Side-chain changes in a nanobody designed against a MarR family regulator

The target was a DNA-binding transcriptional regulator of the MarR family, from Pseudomonadota. The site was a largely helical surface with hydrophobic, polar and charged side chains, and the binder was a 112-residue nanobody. All structures and binding outcomes described here were computed, not measured.

Target sequence: MTDSIGFLLNDTARLYRRTLDGMLRDLGMTSLQWRTVARLNREPGMRQSELADLLEVEPITLSRMIDRLADSGMVCRKPDPNDRRAWNLYLTDKTDGLIRQLEAEARRVEDHAFAGLSQDERHVLAGLVERVRANLSRKEAVDA

Starting nanobody sequence: EVQLVESGGGLVQAGGSLRLSCVASGIINLNSLKAWYRQPPGNERDWVATINPYRTDYADSVKGRFTVSRDNAKNTLYLQMNSLEPEDTATYYCWDAQQMIWGQGTLVTVSS

Residues were numbered sequentially along each chain, without an antibody numbering scheme. At the start, the nanobody's CDR1 and CDR2 loops lay around target Leu27 and Gln101, CDR3 reached target Arg68 and Leu69, and the framework met target Met74 and Lys94. Each candidate was made from the working design, the best nanobody so far, and compared with it.

The first candidate changed arginine 55 to aspartate in CDR2. Modelled with the target, it was seemingly a weaker binder. Arg55 had packed against target Gln101 and Ala104, whereas the variant could not be placed reliably. The short aspartate probably could not supply the same packing, and Arg55 was kept.

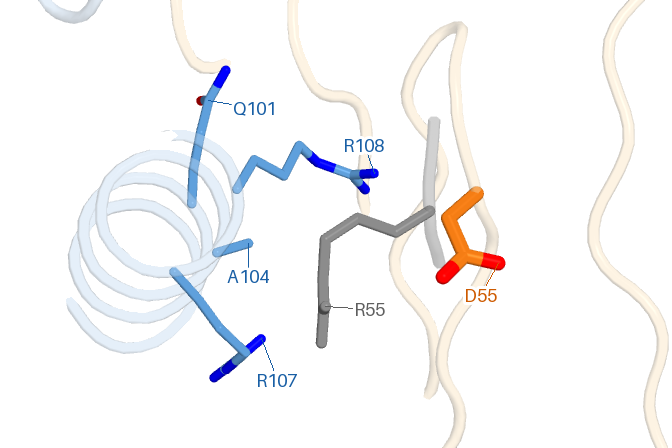
Arginine 55 to aspartate near target Gln101, Ala104, Arg107 and Arg108, with the old side chain gray, the new one orange and target residues blue. In every panel, a dashed line is a polar contact in that particular model; the text goes by what most predictions agree on, which may be fewer bonds.

Changing serine 32 to glycine in CDR1 looked like an improvement in predicted binding. Ser32 had only grazed target Leu27 and Gly28, and glycine grazed Leu27. Nanobody Leu33 and Asn52 lost packing on target Leu98 and Gln101, respectively, so the contacts did not explain the gain. This candidate became the working design.

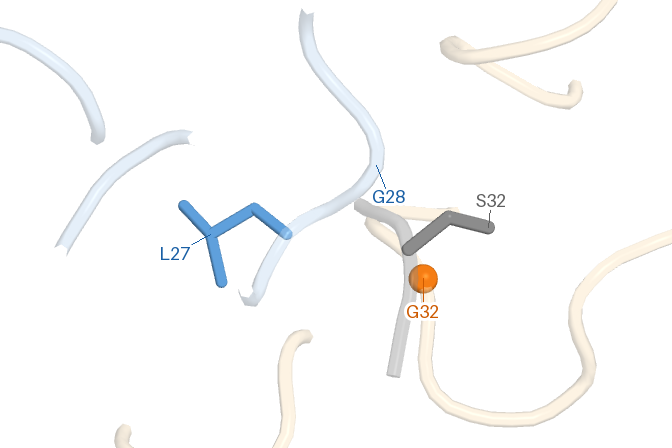
Serine 32 to glycine beside target Leu27 and Gly28.

The next candidate combined tyrosine 54 to phenylalanine with aspartate 57 to tyrosine, both in CDR2. There was reason to expect much weaker binding. Tyr54 had rested on target Leu27, while Asp57 had packed on target Arg100 and hydrogen-bonded to Gln101. No dependable binding arrangement emerged. Neither change could be blamed individually, and both were dropped.

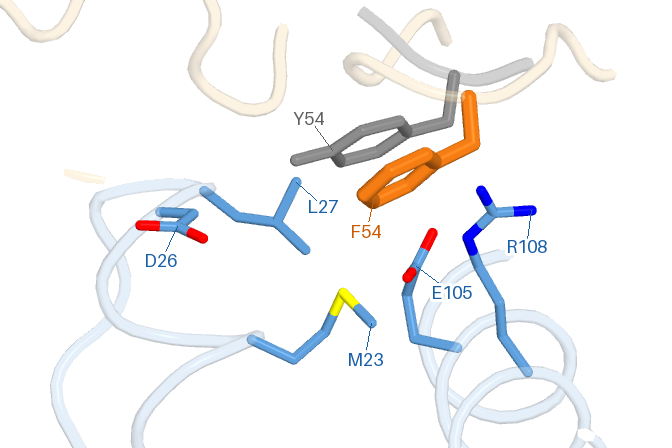
Tyrosine 54 to phenylalanine among target Met23, Asp26, Leu27, Glu105 and Arg108.

With glutamine 99 changed to tryptophan in CDR3, predicted affinity held about steady. Both side chains only brushed target Arg68, so the large ring apparently found little additional surface to cover. Gln99 was retained.

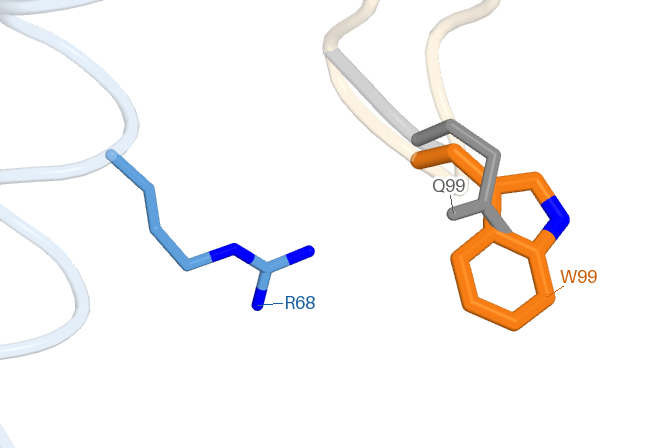
Glutamine 99 to tryptophan beside target Arg68.

The candidate carrying arginine 55 to methionine fell far below the working design in predicted binding. Arg55 had packed on target Gln101 and Ala104 despite the nearby positive charge of target Arg107. Methionine removed that like-charge pairing, yet left the complex without a well-defined pose. A long, flexible side chain was apparently not enough, and the arginine stayed.

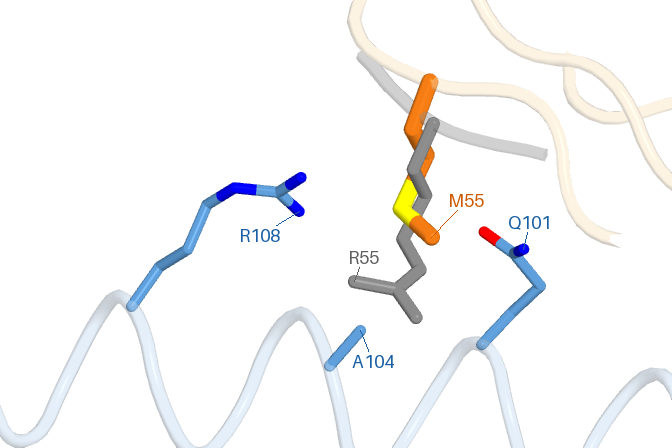
Arginine 55 to methionine near target Gln101, Ala104 and Arg108.

The tyrosine 54 to arginine variant was seemingly a much stronger binder in the modelled complex. Tyrosine had packed on target Leu27. Arginine instead formed a salt bridge with target Glu105 and packed against target Arg108, while nanobody Thr50 gained a backbone hydrogen bond with target Gln101. Pairing with the acid plausibly outweighed the repulsion between the two arginines. This became the working design.

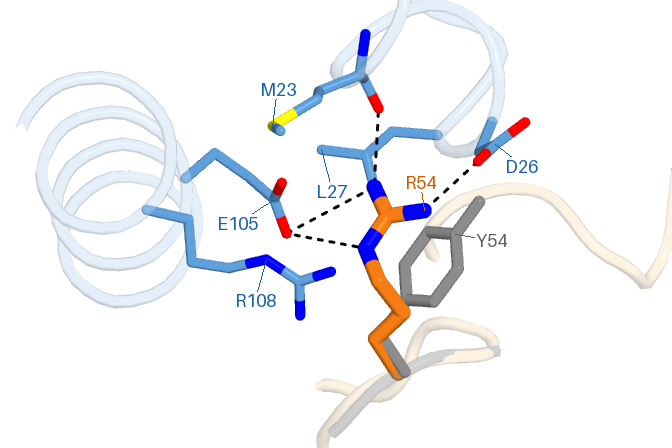
Tyrosine 54 to arginine among target Met23, Asp26, Leu27, Glu105 and Arg108.

Changing asparagine 52 to valine in CDR2 looked like a step backward for predicted binding. Asn52 had packed on target Leu27 and hydrogen-bonded to Gln101. Valine lay against target Asp26 instead, with the nanobody in a different pose. A branched, nonpolar side chain may have fitted the original position poorly, and it was not adopted.

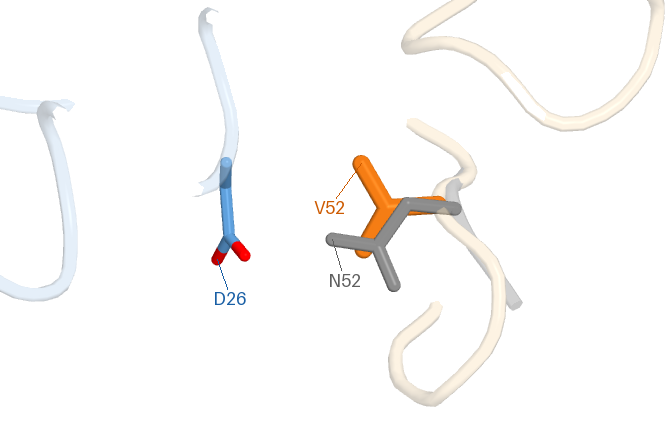
Asparagine 52 to valine near target Asp26, with the old binder laid onto the new pose.

For arginine 54 to glutamate, there was reason to expect far weaker binding. The salt bridge to target Glu105 and the packing on Arg108 disappeared, and glutamate made no consistent target contact. Nanobody Thr50 lost its backbone hydrogen bond with target Gln101, although nanobody Gln98 gained one with target Arg68. Nearby target acids probably disfavored another negative charge, and Arg54 remained.

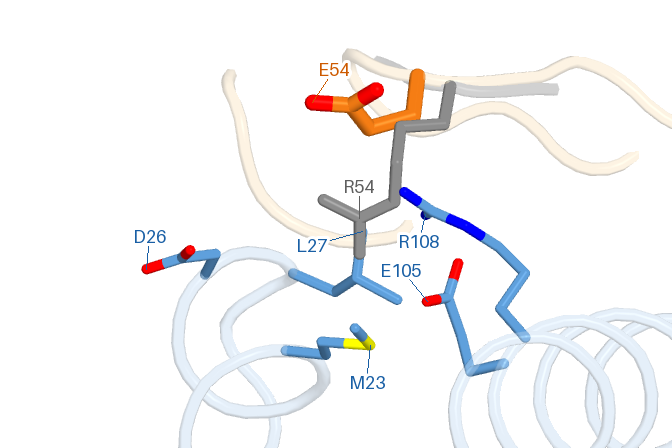
Arginine 54 to glutamate among target Met23, Asp26, Leu27, Glu105 and Arg108.

When glycine 32 was changed to leucine, predicted affinity went down. Glycine had scarcely met target Leu27 and Gly28. Leucine packed on target Asp26 and Gly28, but nanobody Thr50 lost its packing on target Gly97. The added bulk may have disturbed how the neighboring loops sat, so glycine was kept.

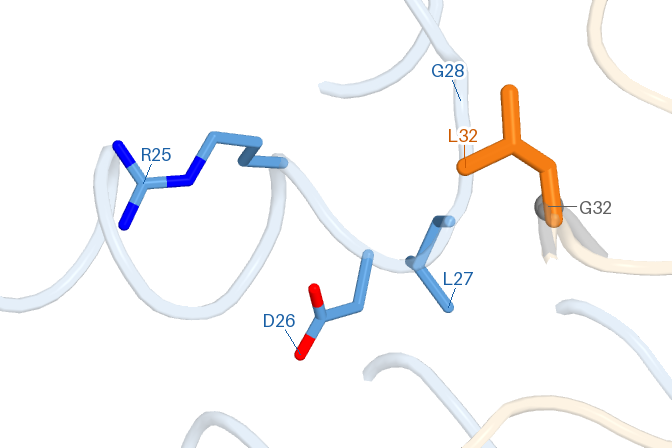
Glycine 32 to leucine near target Arg25, Asp26, Leu27 and Gly28.

The pairing of glycine 32 to tyrosine with asparagine 52 to leucine greatly underperformed the working design in predicted binding. Gly32 had lain lightly against target Leu27 and Gly28, and Asn52 had contacted target Leu27 and Gln101. The variant could not be positioned with any certainty. Crowding was a possible cause, though the two effects could not be separated, and neither change was kept.

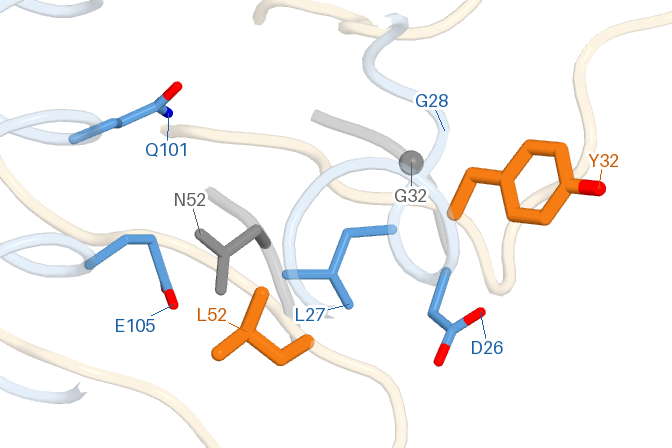
Asparagine 52 to leucine and glycine 32 to tyrosine near target Asp26, Leu27, Gly28, Gln101 and Glu105.

The methionine 100 to arginine variant, altered in CDR3, was modelled as a far weaker binder. Nanobody Met100 had packed against target Met65, Arg68 and Leu69, and no reliable pose was found with arginine. A positive charge was probably ill suited to a greasy patch bordered by a target arginine. The change was discarded.

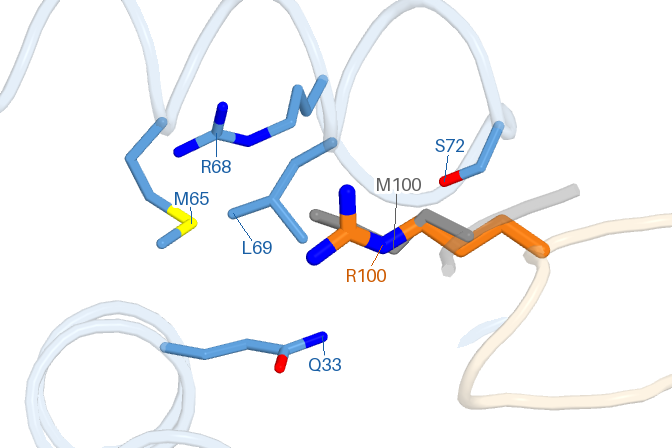
Methionine 100 to arginine near target Gln33, Met65, Arg68, Leu69 and Ser72.

Arginine 55 to aspartate, tried again in the current working design, looked like a large step backward in predicted binding. Packing on target Gln101 and Ala104 gave way to a salt bridge with target Arg108, but also put the aspartate close to target Glu105. Nanobody Thr50 lost contacts with target Gly97 and Gln101, and nanobody Asp57 lost its packing on target Arg100. The new salt bridge apparently could not offset these losses, and Arg55 stayed.

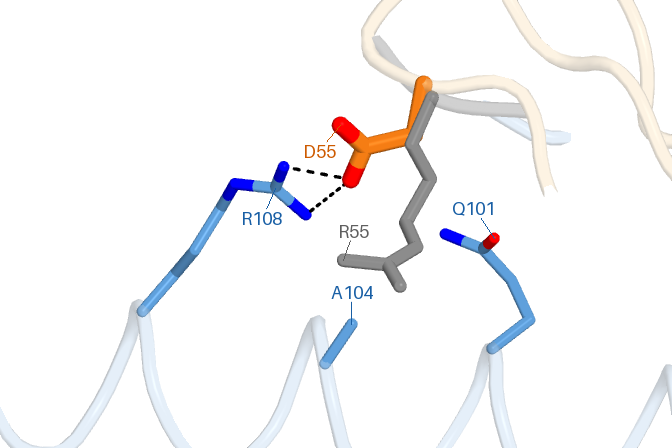
Arginine 55 to aspartate near target Gln101, Ala104 and Arg108.

Asparagine 52 to serine was then combined with methionine 100 to leucine, and there was reason to expect stronger binding. Serine kept the hydrogen bond to target Gln101 but not the packing on Leu27. Leucine left target Met65, stayed against Arg68 and Leu69, and gained a backbone hydrogen bond with target Ser72. Nanobody Trp95 also hydrogen-bonded to that serine, while nanobody Thr50 lost its backbone bond with target Gln101. Neither change could be credited alone, and both entered the working design.

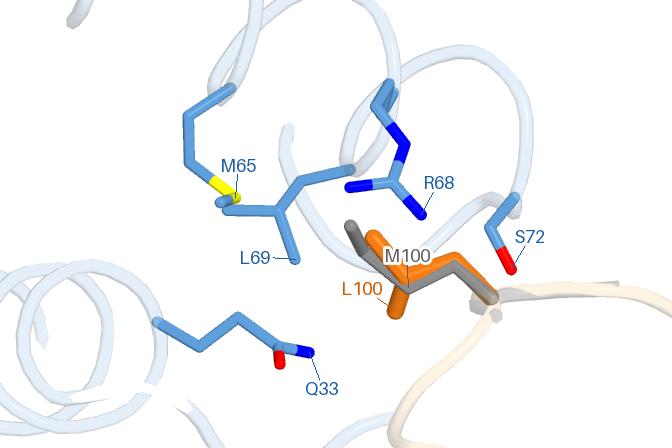
Methionine 100 to leucine near target Gln33, Met65, Arg68, Leu69 and Ser72.

With isoleucine 51 changed to alanine in CDR2, predicted affinity stayed roughly level. Both residues made only glancing contact with target Gln101. Nanobody Thr50 regained its backbone hydrogen bond with Gln101 and nanobody Ser52 packed on target Leu27, but nanobody Arg54 lost a salt bridge it had by then formed with target Asp26. These shifts may have cancelled out, and Ile51 was retained.

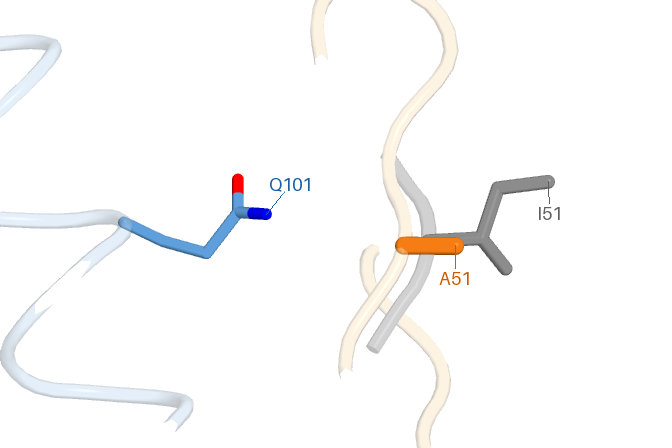
Isoleucine 51 to alanine beside target Gln101.

Arginine 54 to glutamate, repeated in this newer background, underperformed the working design in predicted binding. Arginine had formed salt bridges with target Asp26 and Glu105, hydrogen-bonded to the backbone of target Met23 and packed on Arg108. Glutamate kept only the packing, although nanobody Gln98 again gained a backbone hydrogen bond with target Arg68. The result again suggested a preference for positive charge here, and Arg54 was kept.

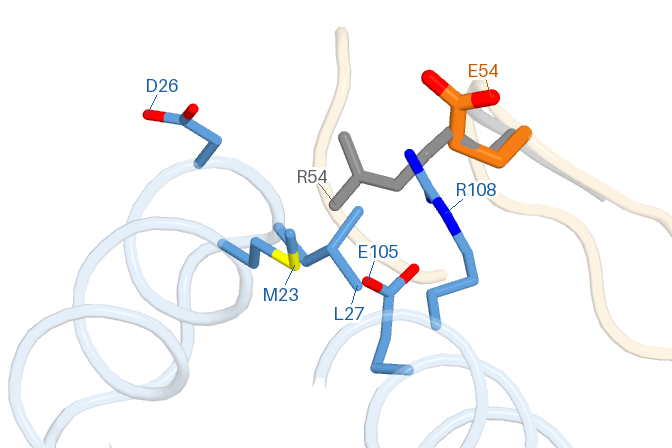
Arginine 54 to glutamate among target Met23, Asp26, Leu27, Glu105 and Arg108.

The serine 52 to glycine variant was seemingly no different as a binder in the modelled complex. The hydrogen bond to target Gln101 gave way to slight contact, while nanobody Pro53 gained packing on target Asp26. That bond therefore appeared dispensable, suggesting that the earlier valine had suffered more from its shape than from losing it. Ser52 was retained.

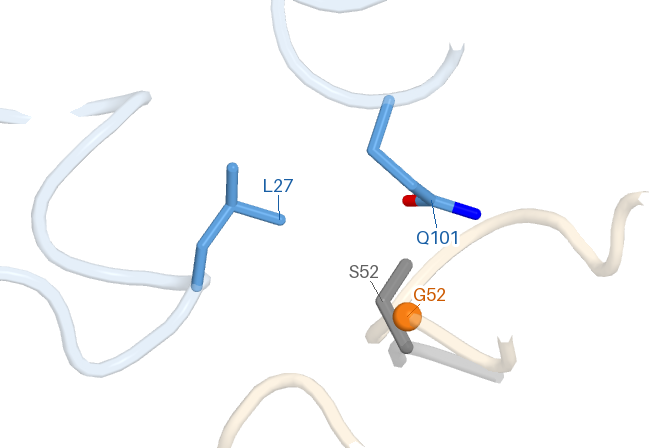
Serine 52 to glycine near target Leu27 and Gln101.

The best design overall carried serine 32 to glycine, asparagine 52 to serine, tyrosine 54 to arginine and methionine 100 to leucine. Its interface was modelled with confidence, and it was predicted to bind far better than the starting nanobody.

Final nanobody sequence: EVQLVESGGGLVQAGGSLRLSCVASGIINLNGLKAWYRQPPGNERDWVATISPRRTDYADSVKGRFTVSRDNAKNTLYLQMNSLEPEDTATYYCWDAQQLIWGQGTLVTVSS

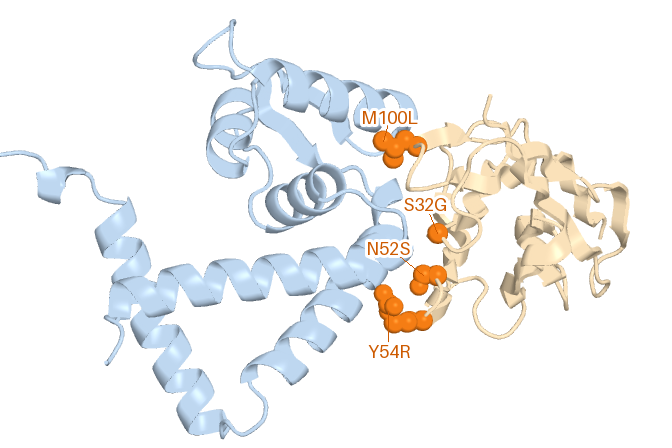
The whole final complex, with the target pale blue, the binder pale orange and side chains that differ from the start as orange spheres.

The predictions favored an interface built around target Gln101, which met nanobody Leu33, Thr50, Ser52, Arg55 and Asp57. Further support came from nanobody Tyr37 and Glu44 at target Lys94, nanobody Trp47 at target Asp96, Gly97 and Arg100, and nanobody Trp95 and Trp102 at target Ser72 and Met74, although none of these supporting residues was varied.

The clearest predicted preferences were for arginine at nanobody position 54, reaching target Asp26 and Glu105, and arginine at 55, lying against target Gln101 and Ala104. The predictions also favored glycine at 32, a small residue such as serine or glycine at 52, and a hydrophobic side chain such as leucine at 100 against target Arg68 and Leu69. The changes tried at 51 and 99 made little difference. The modelled outcomes argued against acids at 54 or 55, methionine at 55, bulk at 32, branched nonpolar side chains at 52 and positive charge at 100.